# Designing a minibinder against a thioredoxin domain-containing protein

The target is a thioredoxin domain-containing protein from unclassified Betaproteobacteria.

Target sequence: MGEALKRNDGLLVICLCAAWCYVCNDFQPVVARMALADGANRYLWLDIEDDAALADDIEIDNFPTFAVYRGGESLFFGVTRAQEGAVARTIAALAQSDARPIEVPEAVAKLPAALASATQSG

Starting binder sequence: QSILEKIKTKRRKKRAIRIMINHIKDLIEEIKEVLRTSDDKERVKAVVRRNLKNIPLYLEMIEELLKML

Backbone model:
């Protein structure tokens, strides 16, 4: 008996950065290319200054900081190296069906809902 | 006019300074790592030169933010 194709359980991959950060400026086109190549997941770039309404309550000590979700549940929150291979390996690991939710600060946990509200109120 | 003027509050300026300091630390650690681990002279030169070029840029931004506090 084969397993039926499940609904899209793709990841929401959020990269938090700032325009004043040169590492972020160099990395942004890399993430954009990863997003174009990865039809299974959704990628968002948040600037902590431009998007302060969403990001101001999130504790950030370095860049790039990734927050990764499946179905609104947090799978990852942390600083990564600004390197395509490192991020791609992390995303691949989190995309596996045995990836487990983690506990994160409330502002991080609520970010997907806050994004949904911001796009609807637009 | 400056991109730093977008950082509106004292709290956010202090956060930006803290992150810039952490980036400087990362640039220094990358220099130390490439000197310890790489036999590729051209890679060593590229990493060291790039990171030493970028450190003064962060120092300038930190000073500018301190003036705005």
């Amino acid at each position: 008996m084969g397993e039926a194709l499940k609904r899209n359980d793709g990841l929401l991959v959020i990269c938090l950065c700032a325009a004043w950060c040169y590492v972020c400026n160099d990395f942004q086109p890399v993430v954009a290319r990863m997003a174009l190549a990865d039809g299974a997941n959704r990628y968002l770039w948040l600037d902590i200054e431009d998007d302060a309404a969403l990001a101001d309550d999130i504790e950030i000590d370095n860049f790039p900081t990734f927050a990764v979700y499946r179905g609104g549940e947090s799978l990852f929150f942390g600083v990564t190296r600004a390197q395509e291979g490192a991020v791609a390996r992390t995303i691949a690991a989190l995309a596996q069906s045995d990836a487990r939710p983690i506990e994160v600060p409330e502002a991080v946990a609520k970010l997907p809902a806050a994004l949904a509200s911001a796009t609807q109120s637009g | 006019q400056s991109i730093l003027e977008k950082i509106k509050t004292k709290r956010r300026k202090k956060r930006a300074i803290r992150i810039m300091i952490n980036h400087i630390k990362d640039l220094i650690e990358e220099i130390k790592e490439v000197l310890r681990t790489s036999d590729d002279k051209e890679r060593v030169k590229a990493v060291v030169r790039r990171n030493l070029k970028n450190i003064p840029l962060y120092l300038e931004m930190i000073e500018e933010l301190l003036k705005m506090l």

All structures and outcomes described here are computed predictions, and none has been measured in an experiment.

## Design 1

The starting binder is the first incumbent, the design to beat. Its Arg15, in helix 2, grazes target Ile48, Glu49, Ala55, Asp56, Ile58 and Ile60. What does R15Y do?

Result: Predicted affinity decreases sharply, and the incumbent stays. Tyr15 packs against target Ile60 and hydrogen-bonds to the backbone of Ile58 and Ile60. These contacts probably cannot make up for losing a positive charge beside acidic residues.

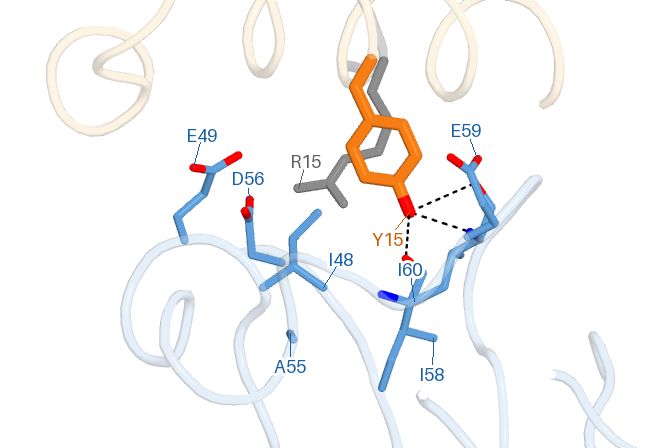
R15Y, with the old side chain in gray, the new one in orange, and target residues including Glu49, Asp56, Ile58 and Ile60 in blue. These views use one predicted model apiece and draw its polar contacts as dashes; only those that persist from model to model count as bonds in the text.

## Design 2

Binder Lys6 in helix 1 forms a salt bridge with target Asp50, loop residue Lys8 has no steady partner, and Arg12 in helix 2 pairs with target Glu49 and Asp56. How does K6R+K8F+R12Q fare?

Result: There is a large decrease in predicted affinity. The binder cannot be placed reliably on the target, so contacts do not reveal which change is responsible.

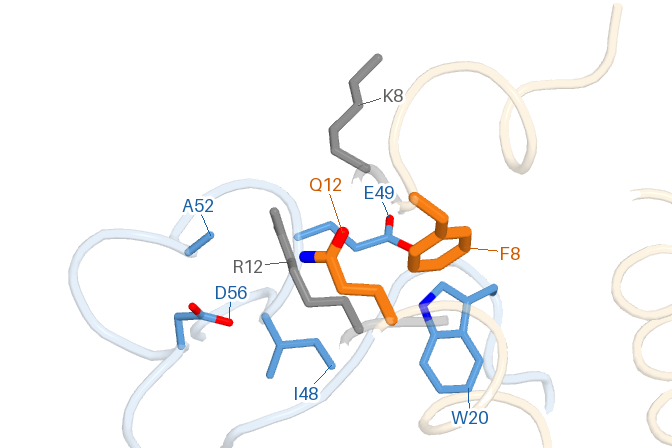
R12Q and K8F, with target Trp20, Glu49 and Asp56.

## Design 3

What if R12W alone replaces the binder arginine that bridges to target Glu49 and Asp56?

Result: Predicted affinity decreases. Trp12 rests against target Ala52 and hydrogen-bonds to Asp56, but the salt bridges are gone. In this incumbent, the acidic patch seems better matched by a charge than by a large ring.

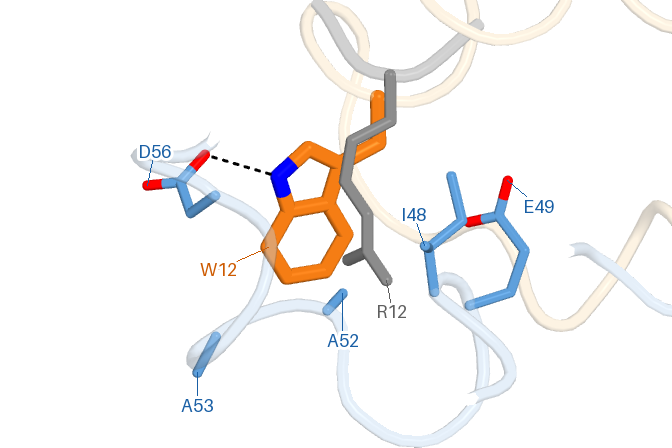
R12W, with target Glu49, Ala52 and Asp56.

## Design 4

Binder Arg15 lies loosely along the target's acidic and hydrophobic side chains, including Asp56 and Ile60. What follows from R15V?

Result: The change decreases predicted affinity. Val15 only brushes target Ile60. As with tyrosine, the missing charge is a likely cause, and valine also lacks arginine's reach.

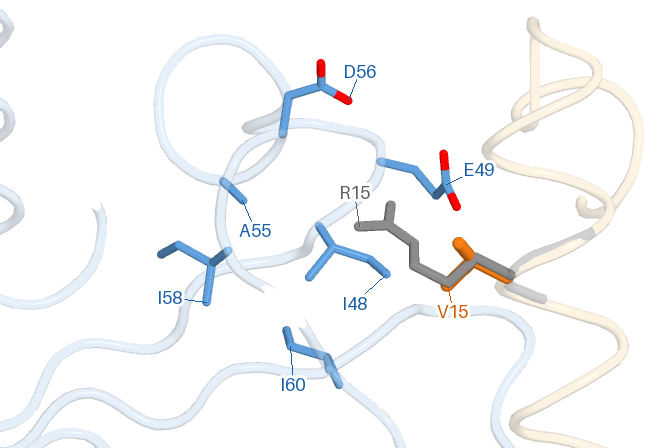
R15V, with target Ile48, Glu49, Asp56 and Ile60.

## Design 5

In binder helix 1, Ile3 sits against target Ala19 and Trp20, while Lys6 pairs with target Asp50. Ile7, in the following loop, contacts target Trp20 and Glu49. What is the effect of I3W+K6N+I7F?

Result: Predicted affinity is lower than the incumbent's. Phe7 keeps isoleucine's partners, but Trp3 only skims target Trp20, and Asn6 trades the salt bridge for contact with target Glu49. Binder Leu4 also loosens from Trp20. These losses may outweigh a new bridge from binder Arg15 to target Asp56.

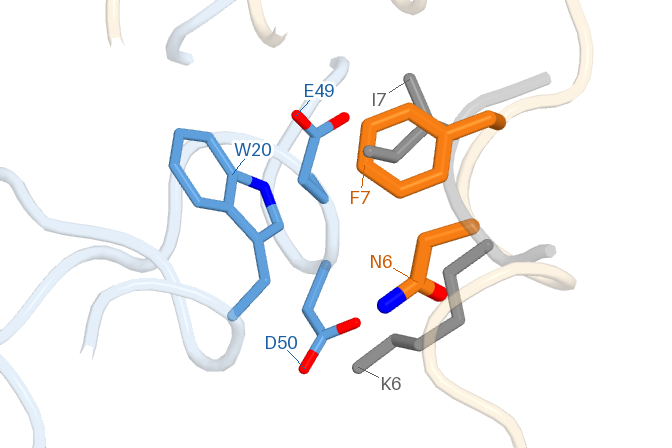
I7F and K6N, with target Trp20, Glu49 and Asp50.

## Design 6

Binder Ile7 lies against target Trp20 and Glu49, Asp26 in helix 2 hydrogen-bonds to target Asn62, and Met61 in helix 3 grazes Trp20. How does I7Q+D26I+M61F compare with the incumbent?

Result: Predicted affinity falls steeply, and no dependable bound arrangement emerges. Polarity beside tryptophan, a lost hydrogen bond or added bulk could each contribute, but their effects cannot be separated.

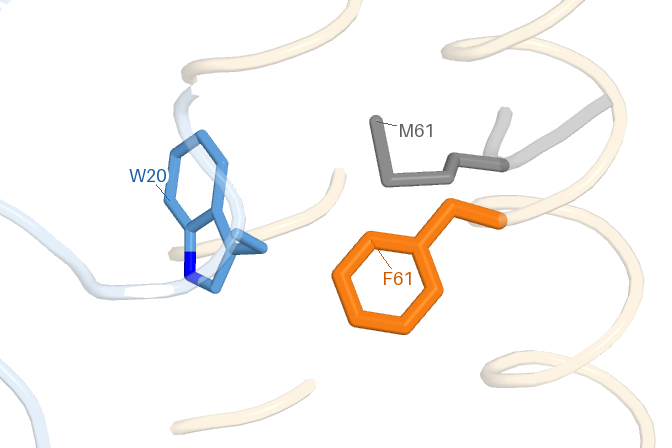
M61F, with target Trp20.

## Design 7

Binder Leu4 in helix 1, and Ala16 and Ile19 in helix 2, all meet target Trp20. Ile19 also covers target Ile60, Asp61, Asn62 and Phe63. What happens with L4R+A16I+I19Q?

Result: A large decrease in predicted affinity follows. The modelled complex is too uncertain to assign contacts. Plausibly, the snug hydrophobic cluster around target Trp20 cannot accommodate this mixture of charge, bulk and polarity.

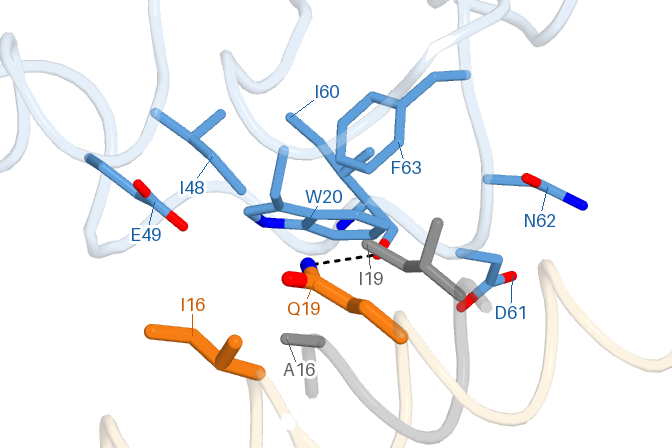
I19Q and A16I, with target Trp20, Ile60, Asp61, Asn62 and Phe63.

## Design 8

Binder Asn54, in helix 3, makes no lasting contact with the target. What does N54W bring?

Result: Predicted affinity increases, and this design becomes the incumbent. Trp54 lies against target Tyr22, Val23 and Asp26, probably burying helix surface that asparagine is too small to cover. Elsewhere, binder His23 gains a hydrogen bond to the backbone of target Phe63, while binder Leu4 eases off target Trp20.

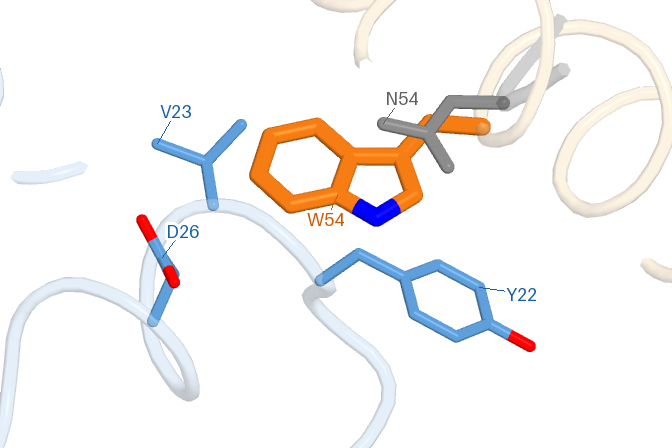
N54W, with target Tyr22, Val23 and Asp26.

## Design 9

Binder Ile7 contacts target Trp20 and Glu49, Ala16 abuts the same tryptophan, and Trp54 now covers target Tyr22, Val23 and Asp26. Where does I7R+A16V+W54N lead?

Result: Predicted affinity decreases greatly, with no trustworthy placement of the binder. Reverting position 54 presumably costs something, but the starting binder docks with asparagine there. That suggests additional trouble from charge or crowding near target Trp20.

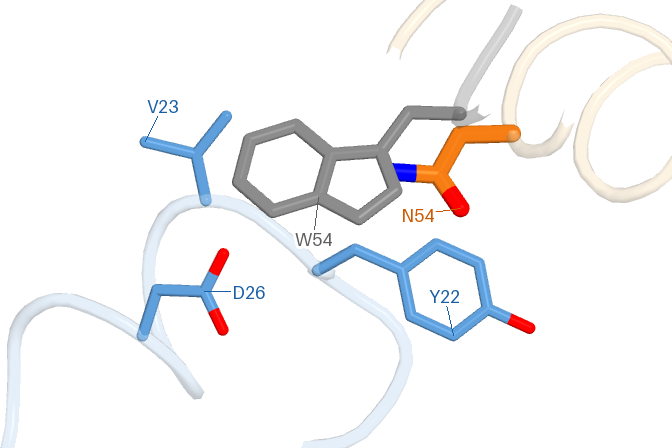
W54N, with target Tyr22, Val23 and Asp26.

## Design 10

Along binder helix 2, Arg15 skims the patch around target Glu49 and Asp56, Asp26 hydrogen-bonds to target Asn62, and Leu27 brushes target Val23. How does R15L+D26E+L27K perform?

Result: The combination sharply decreases predicted affinity. Glu26 and Lys27 retain their predecessors' contacts, while Leu15 only grazes target Ile60. Binder Ile19 loses its packing on Ile60, Asn22 its bond to the backbone of target Asp61, and His23 its packing on target Cys21. Helix 2 may sit less well, though no single change can be blamed.

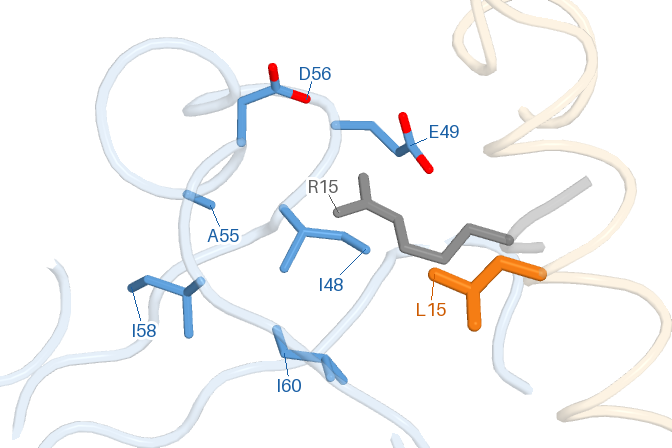
R15L, with target Ile48, Glu49, Asp56 and Ile60.

## Design 11

Binder Leu4 now lightly touches target Trp20, Arg15 lies loosely by target Glu49 and Asp56, and Arg18 in helix 2 forms a salt bridge with target Asp61. What comes of L4T+R15A+R18K?

Result: Predicted affinity drops far below the incumbent's. Thr4 and Ala15 have no steady partners, and Lys18 scarcely reaches Asp61. Weaker charge pairing is a likely explanation, consistent with the other replacements of Arg15.

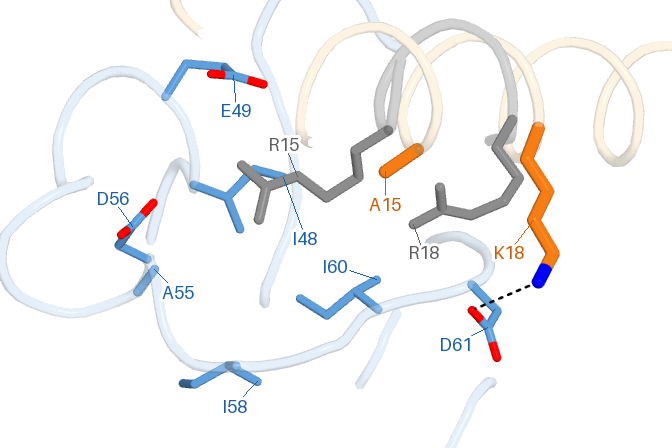
R15A and R18K, with target Glu49, Asp56, Ile60 and Asp61.

## Design 12

Binder Arg11, in helix 2, forms a salt bridge with target Asp56. What does R11K do?

Result: Predicted affinity is about the same, so the incumbent stays. Lys11 makes only faint contact with Asp56, but binder Arg15 now bridges to it, which may compensate.

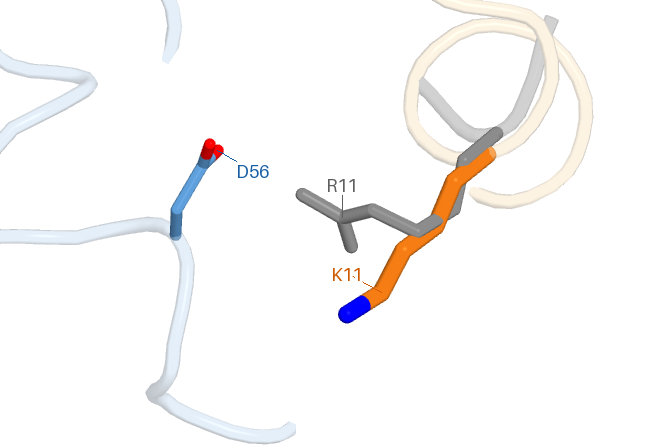
R11K, with target Asp56.

## Design 13

Binder Arg11 pairs with target Asp56, Val48 in helix 3 has no steady target contact, and Trp54 rests on target Tyr22, Val23 and Asp26. How does R11K+V48S+W54N fare?

Result: Predicted affinity decreases. Neither Lys11 nor Ser48 holds the target, although binder Arg15 again picks up Asp56. Asn54 merely brushes Tyr22, and binder His23 loses its bond to the backbone of target Phe63. Since R11K alone is neutral and N54W alone helps, losing tryptophan is the likeliest cause, though V48S may contribute.

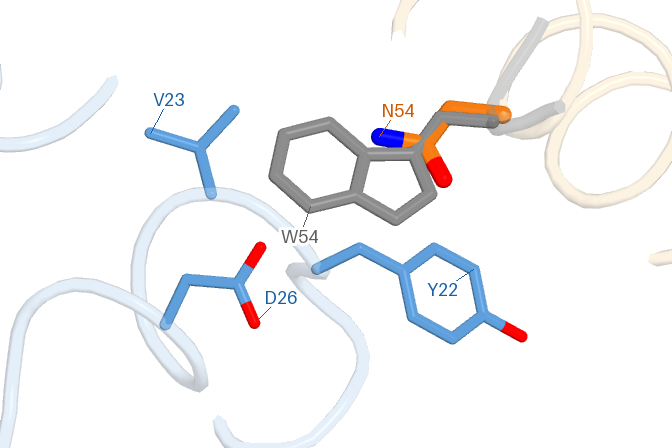
W54N, shown beside target Tyr22, Val23 and Asp26.

## Design 14

Binder Ile3, in helix 1, leans on target Ala19 and Trp20. What is the effect of I3A?

Result: There is little difference in predicted affinity, and the change is not kept. Ala3 gives up Ala19 but still meets Trp20, suggesting that isoleucine's extra bulk adds little.

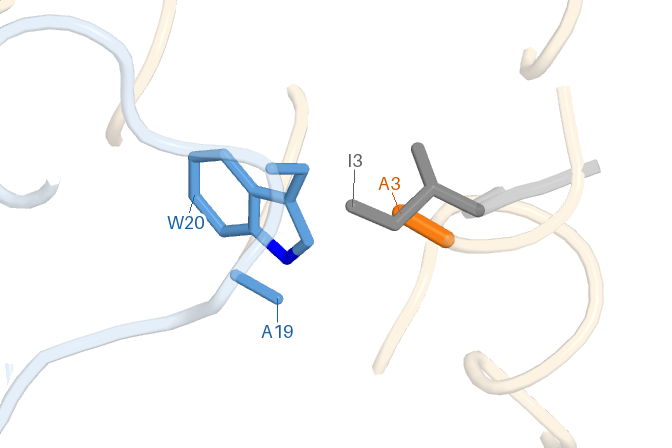
I3A, with target Ala19 and Trp20.

## Design 15

Gln1, at the binder's tip, has no steady partner, and Lys6 pairs with target Asp50. His23 in helix 2 packs against target Cys21, Val23 and Phe63, and hydrogen-bonds to Asn62 and the Phe63 backbone. What happens with Q1N+K6R+H23Q?

Result: Predicted affinity increases greatly, and all three changes join Trp54 in the new incumbent. Asn1 remains free, Arg6 keeps the salt bridge, and Gln23 keeps the hydrogen bonds without histidine's packing. Binder Arg15 gains a bridge to target Glu49, and binder Asn22 settles against target Asn62. Flexible glutamine may let helix 2 seat better, but none of the changes is tested alone. K6R also appears in design 2, so it does not guarantee a gain.

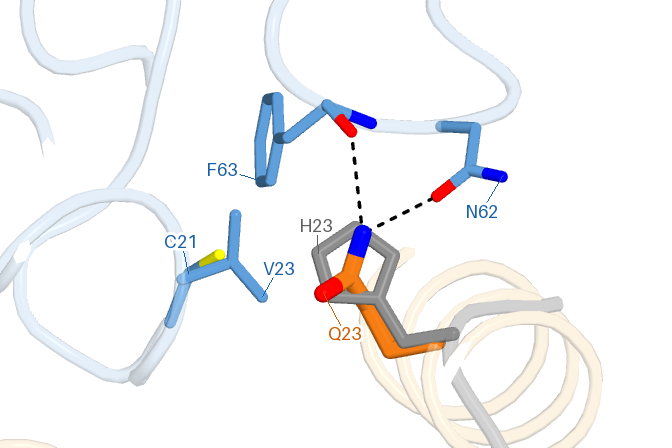
H23Q, with target Cys21, Val23, Asn62 and Phe63.

## Design 16

Binder Ile3 contacts target Ala19 and Trp20, Arg12 now only grazes target Glu49, Ala52 and Asp56, and binder Asp39, in a loop, has no steady partner. How does I3A+R12Q+D39K compare?

Result: Predicted affinity holds roughly level, and the incumbent remains. Ala3 keeps Trp20, Gln12 hydrogen-bonds to Asp56, and Lys39 stays free. Binder Tyr58 gains packing on Trp20 as Ile7 loses it, and binder Arg11 bonds to the Asp56 backbone as Arg15 loses its Glu49 bridge. These shifts may cancel, and Arg12 probably matters less here than in design 3, where replacing it costs salt bridges.

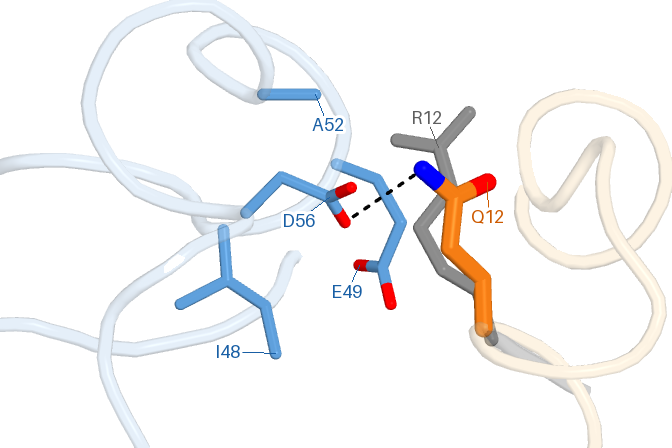
R12Q, with target Ile48, Glu49, Ala52 and Asp56.

## What this target wants from a binder

The best overall is design 15, which carries Q1N+K6R+H23Q+N54W. Its predicted affinity is far above that of the starting binder, and its interface is modelled with confidence.

Final binder sequence: NSILERIKTKRRKKRAIRIMINQIKDLIEEIKEVLRTSDDKERVKAVVRRNLKWIPLYLEMIEELLKML

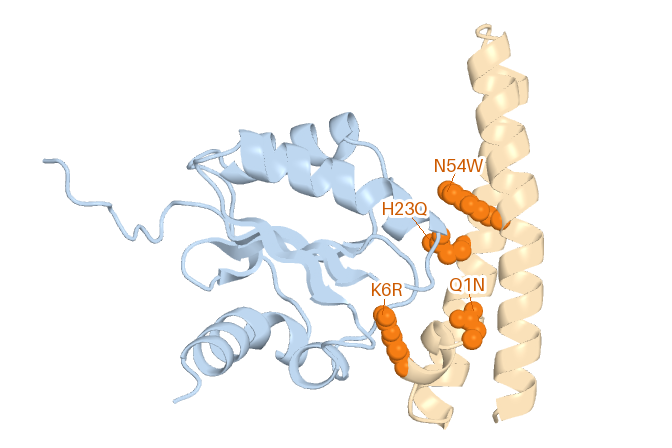
The final complex, with the target in pale blue, the binder in pale orange, and side chains that differ from the start as orange spheres.

The predictions favor a close hydrophobic fit around target Trp20, supplied by binder Ile7, Ala16, Ile19 and Met20, with either isoleucine or alanine at position 3. They also favor a large aromatic residue at binder position 54, where tryptophan covers target Tyr22, Val23 and Asp26. Binder Leu57, Tyr58 and Met61 add to the packing on that tyrosine.

The target's loop from Asp61 to Phe63 is matched by hydrogen-bonding side chains, namely binder Asn22, Gln23 and Asp26. Its acidic residues appear to prefer long, positive partners: binder Arg6 meets target Asp50, and binder Arg15 meets target Glu49. Binder Glu33 adds a salt bridge to target Arg81. Binder position 11 accepts lysine, while the value of Arg12 seems to depend on the surrounding sequence.

The predictions argue against replacing Arg15 with an uncharged residue, even when its contacts look slight, and against giving up Trp54 or placing tryptophan at position 12. They also disfavor polar residues at binder positions 7 and 19 and added bulk at 16, although that evidence comes only from combined changes.